Engineer: What surface of the target, an excisionase, does this nanobody cover?

Target: MTDEPKKHRFLTISQTAEELNVNQNQIRALLSSGELRGIQVGGRGLWRIGANDIEDFIAETYRRTAERIAAGELKGDGESGPE

Starting binder: QLQLVESGGGLVQPGGSLRLSCEASGFTSSRLVMGWYRQAPGKQRELVAFITPNGRQEYADSVKGRFTISRDNAKNTVYLQMNSLRPEDTAIYYCAASRLTAGGSRTYWGKGTPVTVSS

The two are predicted to dock like this:
């Protein structure tokens, strides 16, 4: 009948934050902006983020960073402070 | 304390092959995006290939079909198999590990391993 899943297809905000090494509010901001795709389930505002959506986000973010490095535009955490 | 140590570079004739290795220490690399960059004299550093934690591989157009990135999590090591090498592949090759931060991503670099393709 069905394939046995090899690993989790959906993660919570907490699991996603741990996976991406950021805090949960940053995951919520990414979901709100649409940069990270996810679904809300139930009436309690529970988020679920697909494993493939996380992988797409990682690859796209890394590609953009690499392009900026190649163009000489970026230095990592280039906050507007002391440089 | 994350360290990345590249090896396997050298001098090779056009059409030859090399396998670069990047051993990570002080951190588990399997949860990071691992990549290879290269920098030729007088040029900016450019992306060659990367591999995500789930094993998704992406390549620069100039190396597709000739280079293969892979990872061995048991050895905490990432490889770049370079086949059909051309003189324009001559560069210092850098291993890189990337994680997201509050303001974007942070990339940690190895020291680099030189590759020269010349007759």
């Amino acid at each position: 009948m069905t394939d046995e899943p090899k690993k989790h297809r959906f993660l919570t905000i907490s699991q996603t934050a741990e996976e991406l090494n950021v805090n949960q509010n940053q995951i919520r901001a990414l979901l709100s902006s649409g940069e990270l795709r996810g679904i809300q389930v139930g009436g309690r505002g529970l988020w679920r983020i697909g494993a493939n959506d996380i992988e797409d986000f990682i690859a796209e973010t890394y590609r953009r960073t690499a392009e900026r490095i190649a163009a000489g535009e970026l230095k990592g955490d280039g906050e507007s402070g002391p440089e | 304390q994350l360290q990345l140590v590249e090896s396997g570079g050298g001098l090779v004739q056009p059409g030859g092959s090399l396998r670069l290795s990047c051993e990570a220490s002080g951190f588990t690399s399997s949860r990071l995006v691992m990549g290879w960059y290269r920098q030729a004299p007088g040029k900016q550093r450019e992306l060659v290939a990367f591999i995500t934690p789930n094993g998704r591989q992406e390549y620069a157009d100039s190396v597709k079909g000739r280079f293969t990135i892979s990872r061995d999590n048991a050895k905490n090591t990432v490889y770049l198999q370079m086949n059909s090498l051309r003189p324009e592949d001559t560069a210092i090759y850098y291993c890189a590990a990337s994680r997201l931060t509050a303001g974007g991503s942070r990339t940690y670099w190895g020291k680099g391993t030189p590759v020269t393709v010349s007759s």

Analyst: Mainly a helical face running from E55 through Y62 to A70. All structures are computed, and each binding change is a model's prediction, not a measurement. Numbering is sequential along each chain, with no antibody scheme.

Engineer: Is the binder substitution L100D expected to enhance or reduce affinity?

Analyst: Expected to do neither, so the start remains the running best. This CDR3 leucine rests against target F57 and T61, whereas aspartate only grazes target L20 and V22. The pose shifts, and binder S105 loses its hydrogen bond to target T65, but binder R106 meets target D77, perhaps compensating.

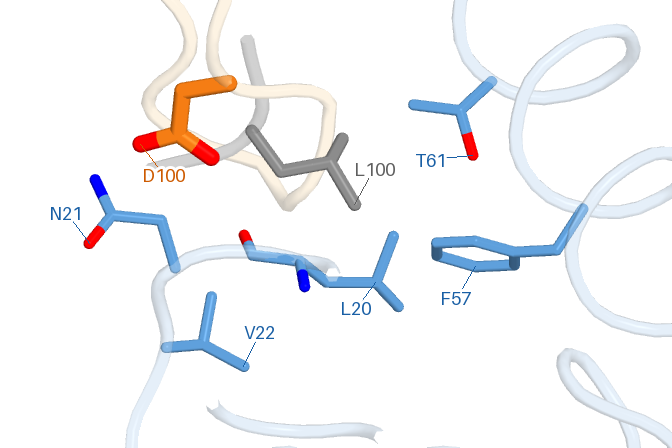
L100D near target L20, N21, V22, F57 and T61, with the old side chain gray, the new orange and target residues blue. Dashes in these pictures mark polar contacts in a single prediction; the text counts only contacts that most of the models share.

Engineer: Is binding impaired by L100R?

Analyst: No, it's predicted to be preserved. Arginine forms a salt bridge with target E19 and leans on target I58. In the shifted pose, binder A102 reaches target F57 and binder S105 again loses its hydrogen bond. The trade seems even, and leucine stays.

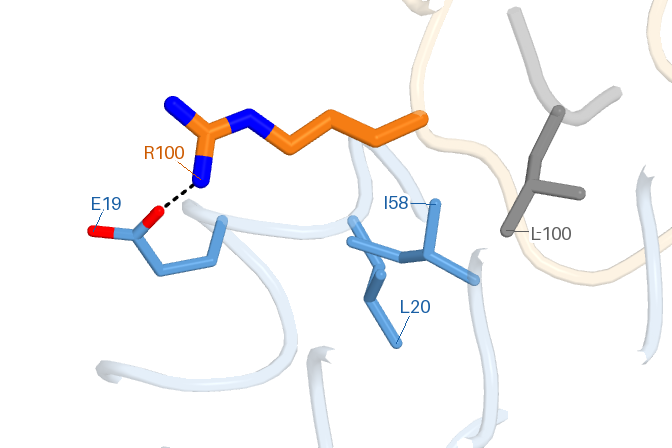
L100R near target E19, L20 and I58, with the old binder overlaid on the new pose.

Engineer: Is R56M harmful or helpful?

Analyst: Harmful, in the prediction. This CDR2 arginine pairs with target D56 and touches target A59, though it lies near the target's positive R63. Methionine cannot form that salt bridge, a plausible cause, but the candidate has no reliable pose to inspect.

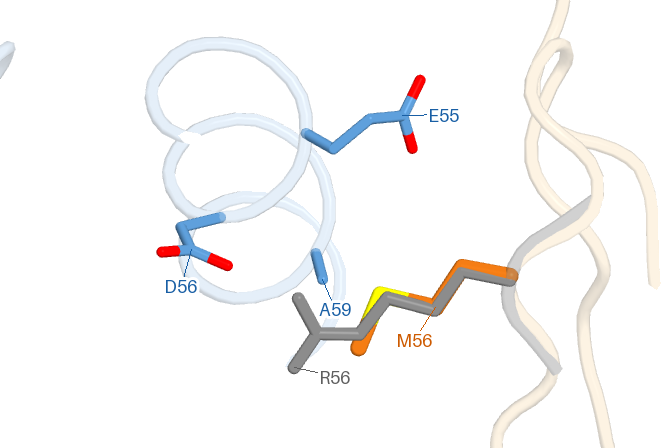
R56M overlaid on the earlier pose, near target E55, D56 and A59.

Engineer: Should A102S raise or lower affinity?

Analyst: Neither is expected. Alanine and serine both just brush target Q26 from CDR3, so the added hydroxyl seems to find no useful partner.

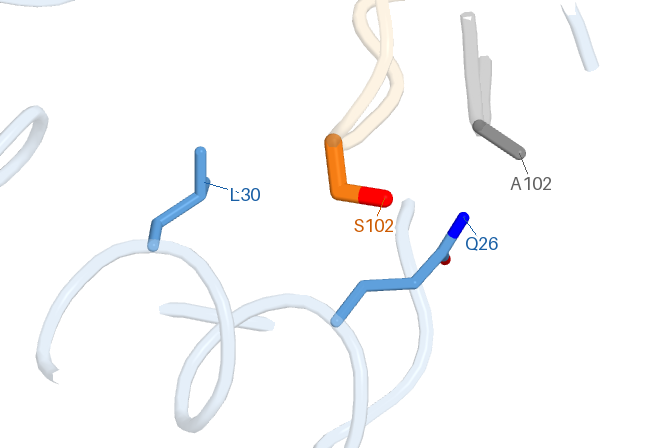
A102S near target Q26 and L30, with the old binder overlaid on the new pose.

Engineer: Do V33M and F50D together impair binding?

Analyst: Yes, it's predicted to be impaired. Binder V33 in CDR1 and F50 in CDR2 both lie against target Y62, and F50 also covers target A59. Methionine might crowd this patch, or aspartate might bury a charge there. The candidate's placement is uncertain, and the two effects cannot be separated.

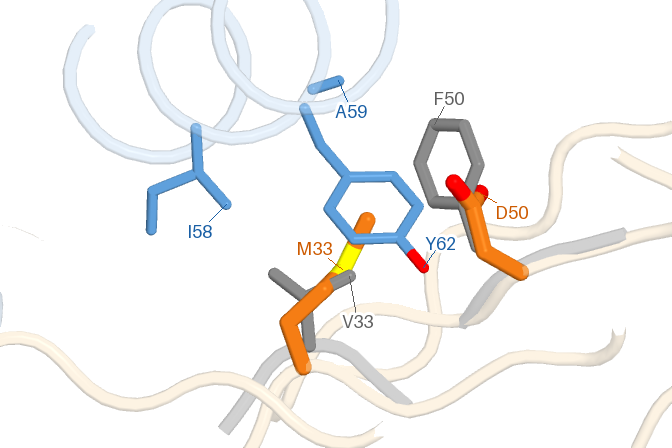
V33M and F50D overlaid on the earlier pose, near target I58, A59 and Y62.

Engineer: Is N54R with A102N harmful or helpful?

Analyst: Predicted to be helpful, and both enter the running best. In CDR2, arginine gives up asparagine's hydrogen bond to target E55 but still rests against it, and reaches target E19 for a salt bridge, despite the target's positive K7 nearby. In CDR3, where alanine skimmed target Q26, asparagine contacts target V22 and hydrogen-bonds to the backbone and side chain of target N23. Either substitution, or both, could be responsible.

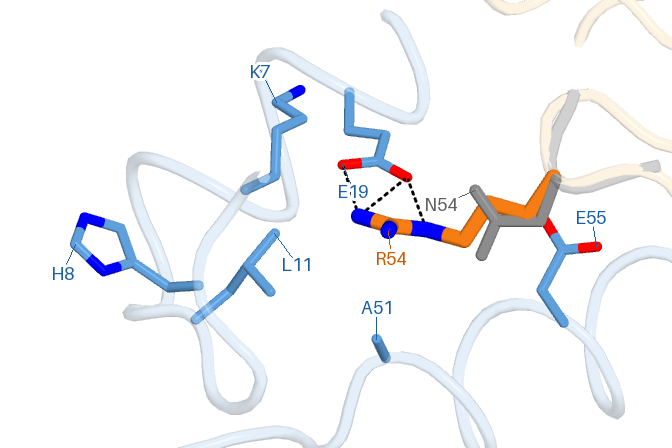
N54R near target K7, H8, L11, E19, A51 and E55.

Engineer: Is L100I expected to be affinity-enhancing or affinity-reducing?

Analyst: Expected to be neither, so leucine stays. It now contacts target L20 and F57, while isoleucine contacts target V22 and T61, and binder N102 loses its packing against V22. One hydrophobic fit apparently replaces another.

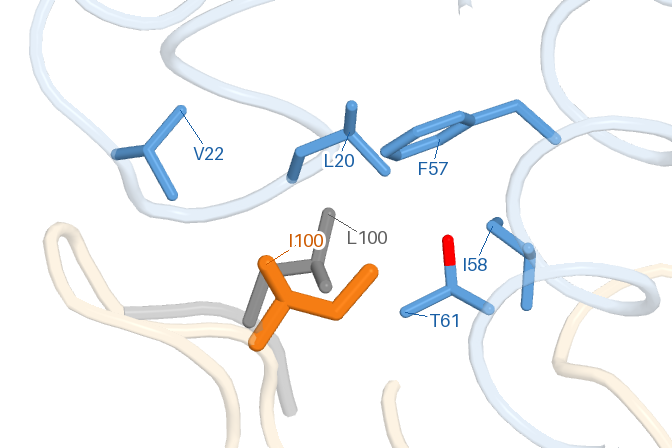
L100I near target L20, V22, F57, I58 and T61.

Engineer: Is binding impaired by S105P?

Analyst: Not at all; predicted binding is enhanced, and proline joins the running best. The CDR3 serine by now only grazes target T65, whereas proline sits against target T61. Binder L100 also gains contact with target V22 and a backbone hydrogen bond to target N21. Proline restricts the backbone, which may hold the loop in a suitable shape.

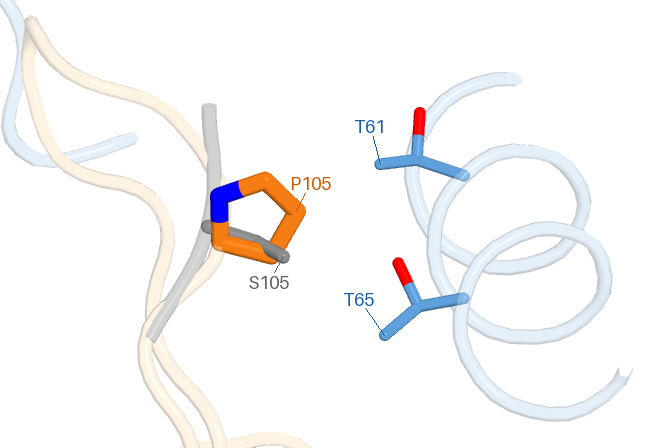
S105P near target T61 and T65.

Engineer: Does T52K harm or help?

Analyst: It harms modelled binding. The CDR2 threonine hydrogen-bonds to target E55 and touches target I58. Lysine lies along target E55 and A59 and pairs with target D56, but approaches the target's positive R63. The pose shifts: binder R31 replaces R54 as the partner of target E19, binder V33 gains packing, and binder Q44 and R56 lose some. The long side chain may force a poorer overall fit despite its salt bridge.

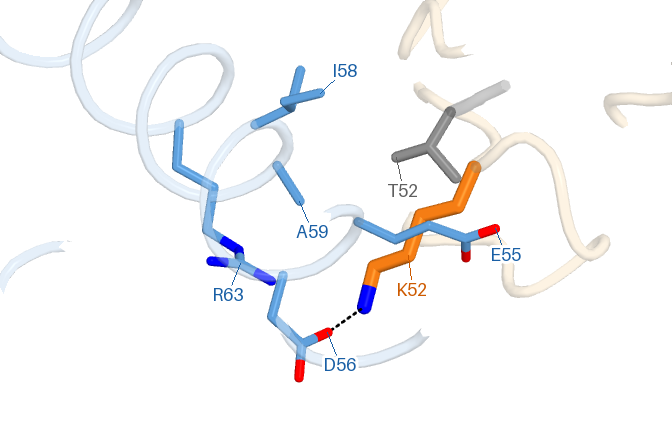
T52K near target E55, D56, I58, A59 and R63.

Engineer: Are F50V and R99N together expected to enhance or reduce affinity?

Analyst: Expected to reduce it greatly. Valine offers less surface than phenylalanine to target A59 and Y62, and shortening R99 in the binder's CDR3 may break its hydrogen bond to target N21. No dependable pose emerges, and neither substitution can be blamed alone.

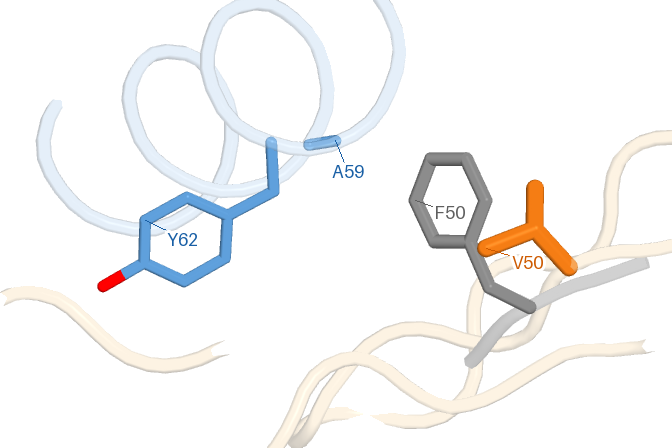
F50V near target A59 and Y62.

Engineer: Does G35M impair binding?

Analyst: Not at all; it's predicted to be greatly enhanced, and methionine enters the running best. Yet glycine and methionine at this CDR1 position both merely skim target Y62. Binder T52 and R56 gain packing against target E55, and binder E58 against target A59, while binder Y37 and L100 lose packing against target Y62 and V22, respectively. Methionine might fill space within the binder, but the contacts don't explain so large a gain.

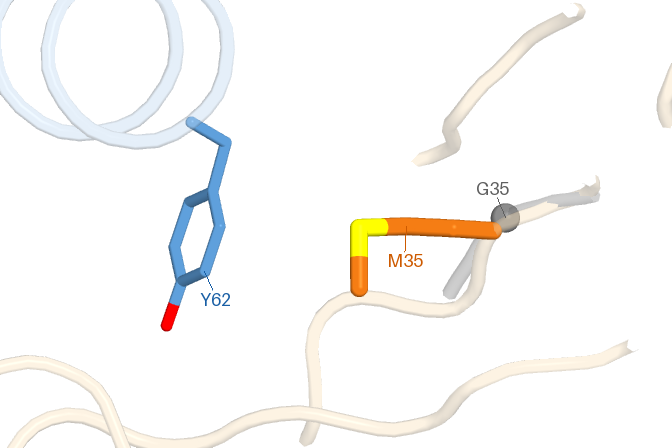
G35M near target Y62.

Engineer: Is S98D harmful or helpful?

Analyst: Harmful, the model suggests. At this CDR3 position, both serine and aspartate touch and hydrogen-bond to target Y62, but binder L100 loses its contact with that tyrosine. Partly burying a charge beside the ring may also be costly.

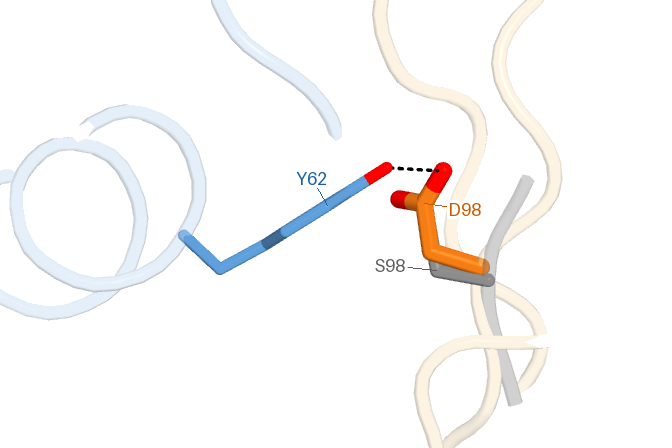
S98D near target Y62.

Engineer: Should F50I strengthen or weaken binding?

Analyst: It's expected to do neither, so phenylalanine stays. Isoleucine keeps contact with target Y62 but loses target A59. Binder M35 settles against that tyrosine, while binder R56 gains a backbone hydrogen bond to target E55 and no longer sits close to target R63. These changes may offset the missing ring.

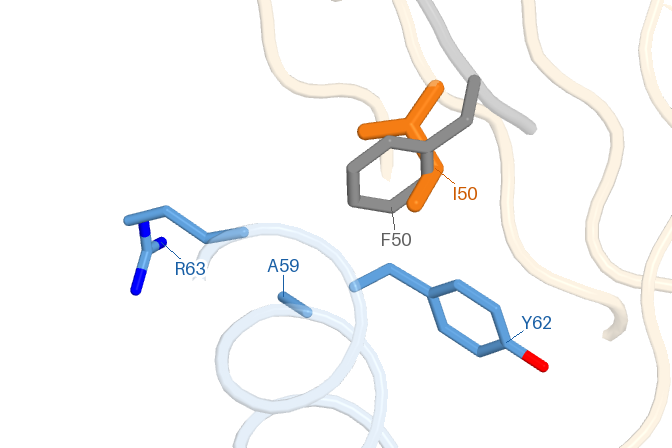
F50I near target A59, Y62 and R63.

Engineer: Is binding impaired by F50N?

Analyst: Yes, severely in the prediction, and the binder can't be placed reliably. A small polar amide probably cannot replace phenylalanine against target A59 and Y62. Since isoleucine is tolerated, hydrophobic bulk seems to matter more than aromaticity.

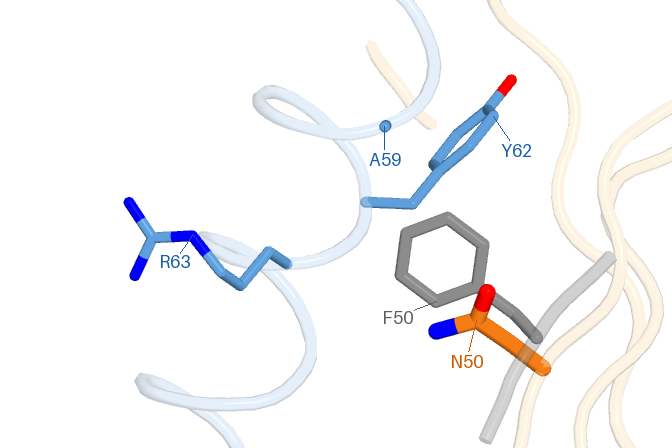
F50N near target A59, Y62 and R63.

Engineer: Is E58Y harmful or helpful?

Analyst: Neither, as modelled, so glutamate stays. This CDR2 residue touches target A59 and forms a salt bridge with target R63. Tyrosine lies against that arginine instead. Binder M35 gains packing against target Y62, and binder R56 escapes its like-charge neighbour, possibly balancing the lost bridge.

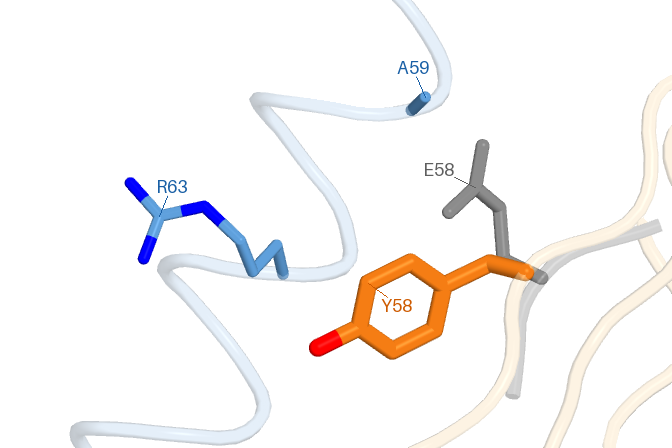
E58Y near target A59 and R63.

Engineer: Is R106K expected to enhance or reduce affinity?

Analyst: Expected to do neither, so arginine stays. It only brushes target E79 from CDR3, and lysine makes no lasting contact, suggesting a peripheral position. Binder M35 gains packing against target Y62, while binder N102 loses a hydrogen bond to target N23.

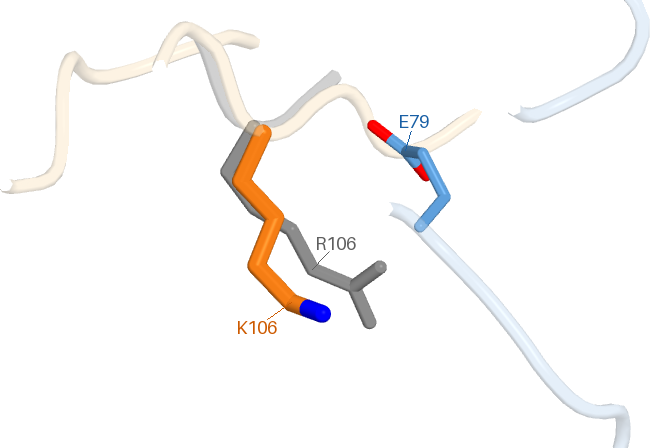
R106K near target E79.

Engineer: Which candidate is best overall?

Analyst: The one carrying G35M, N54R, A102N and S105P. It is predicted to bind far better than the start, with a confidently modelled interface.

Its sequence: QLQLVESGGGLVQPGGSLRLSCEASGFTSSRLVMMWYRQAPGKQRELVAFITPRGRQEYADSVKGRFTISRDNAKNTVYLQMNSLRPEDTAIYYCAASRLTNGGPRTYWGKGTPVTVSS

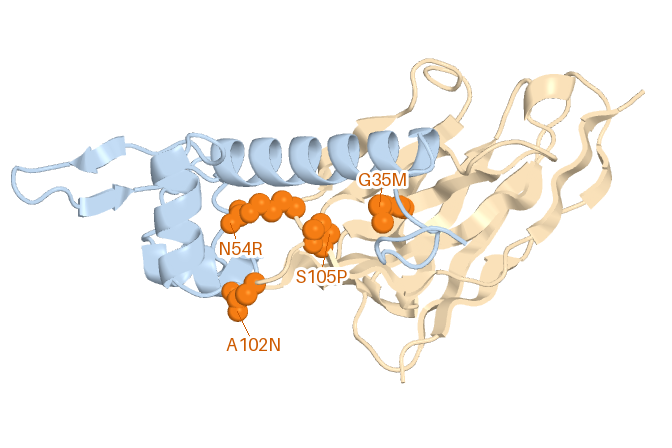
The final complex, with the target pale blue, the binder pale orange and side chains that differ from the start as orange spheres.

Engineer: What does this target want from a binder?

Analyst: The predictions favor uncharged packing around target Y62, supplied here by binder V33, S98, L100, P105 and a bulky hydrophobe at 50, either phenylalanine or isoleucine. They prefer methionine to glycine at binder position 35, and proline to serine at 105. Binder framework residues Y37, Q44, L47 and W109 cover the target from A66 to G72, though no candidate varies them.

They also favor polar partners for the target's acids: binder T52 for target E55, and binder R56 for target D56. Binder R54 and N102, supported only as a pair, extend the interface to target E19 and N23. Binder positions 58, 100 and 106 tolerate the alternatives tried. In the binder, the predictions argue against a small polar residue at 50, lysine at 52, methionine in place of the charge at 56, and aspartate at 98.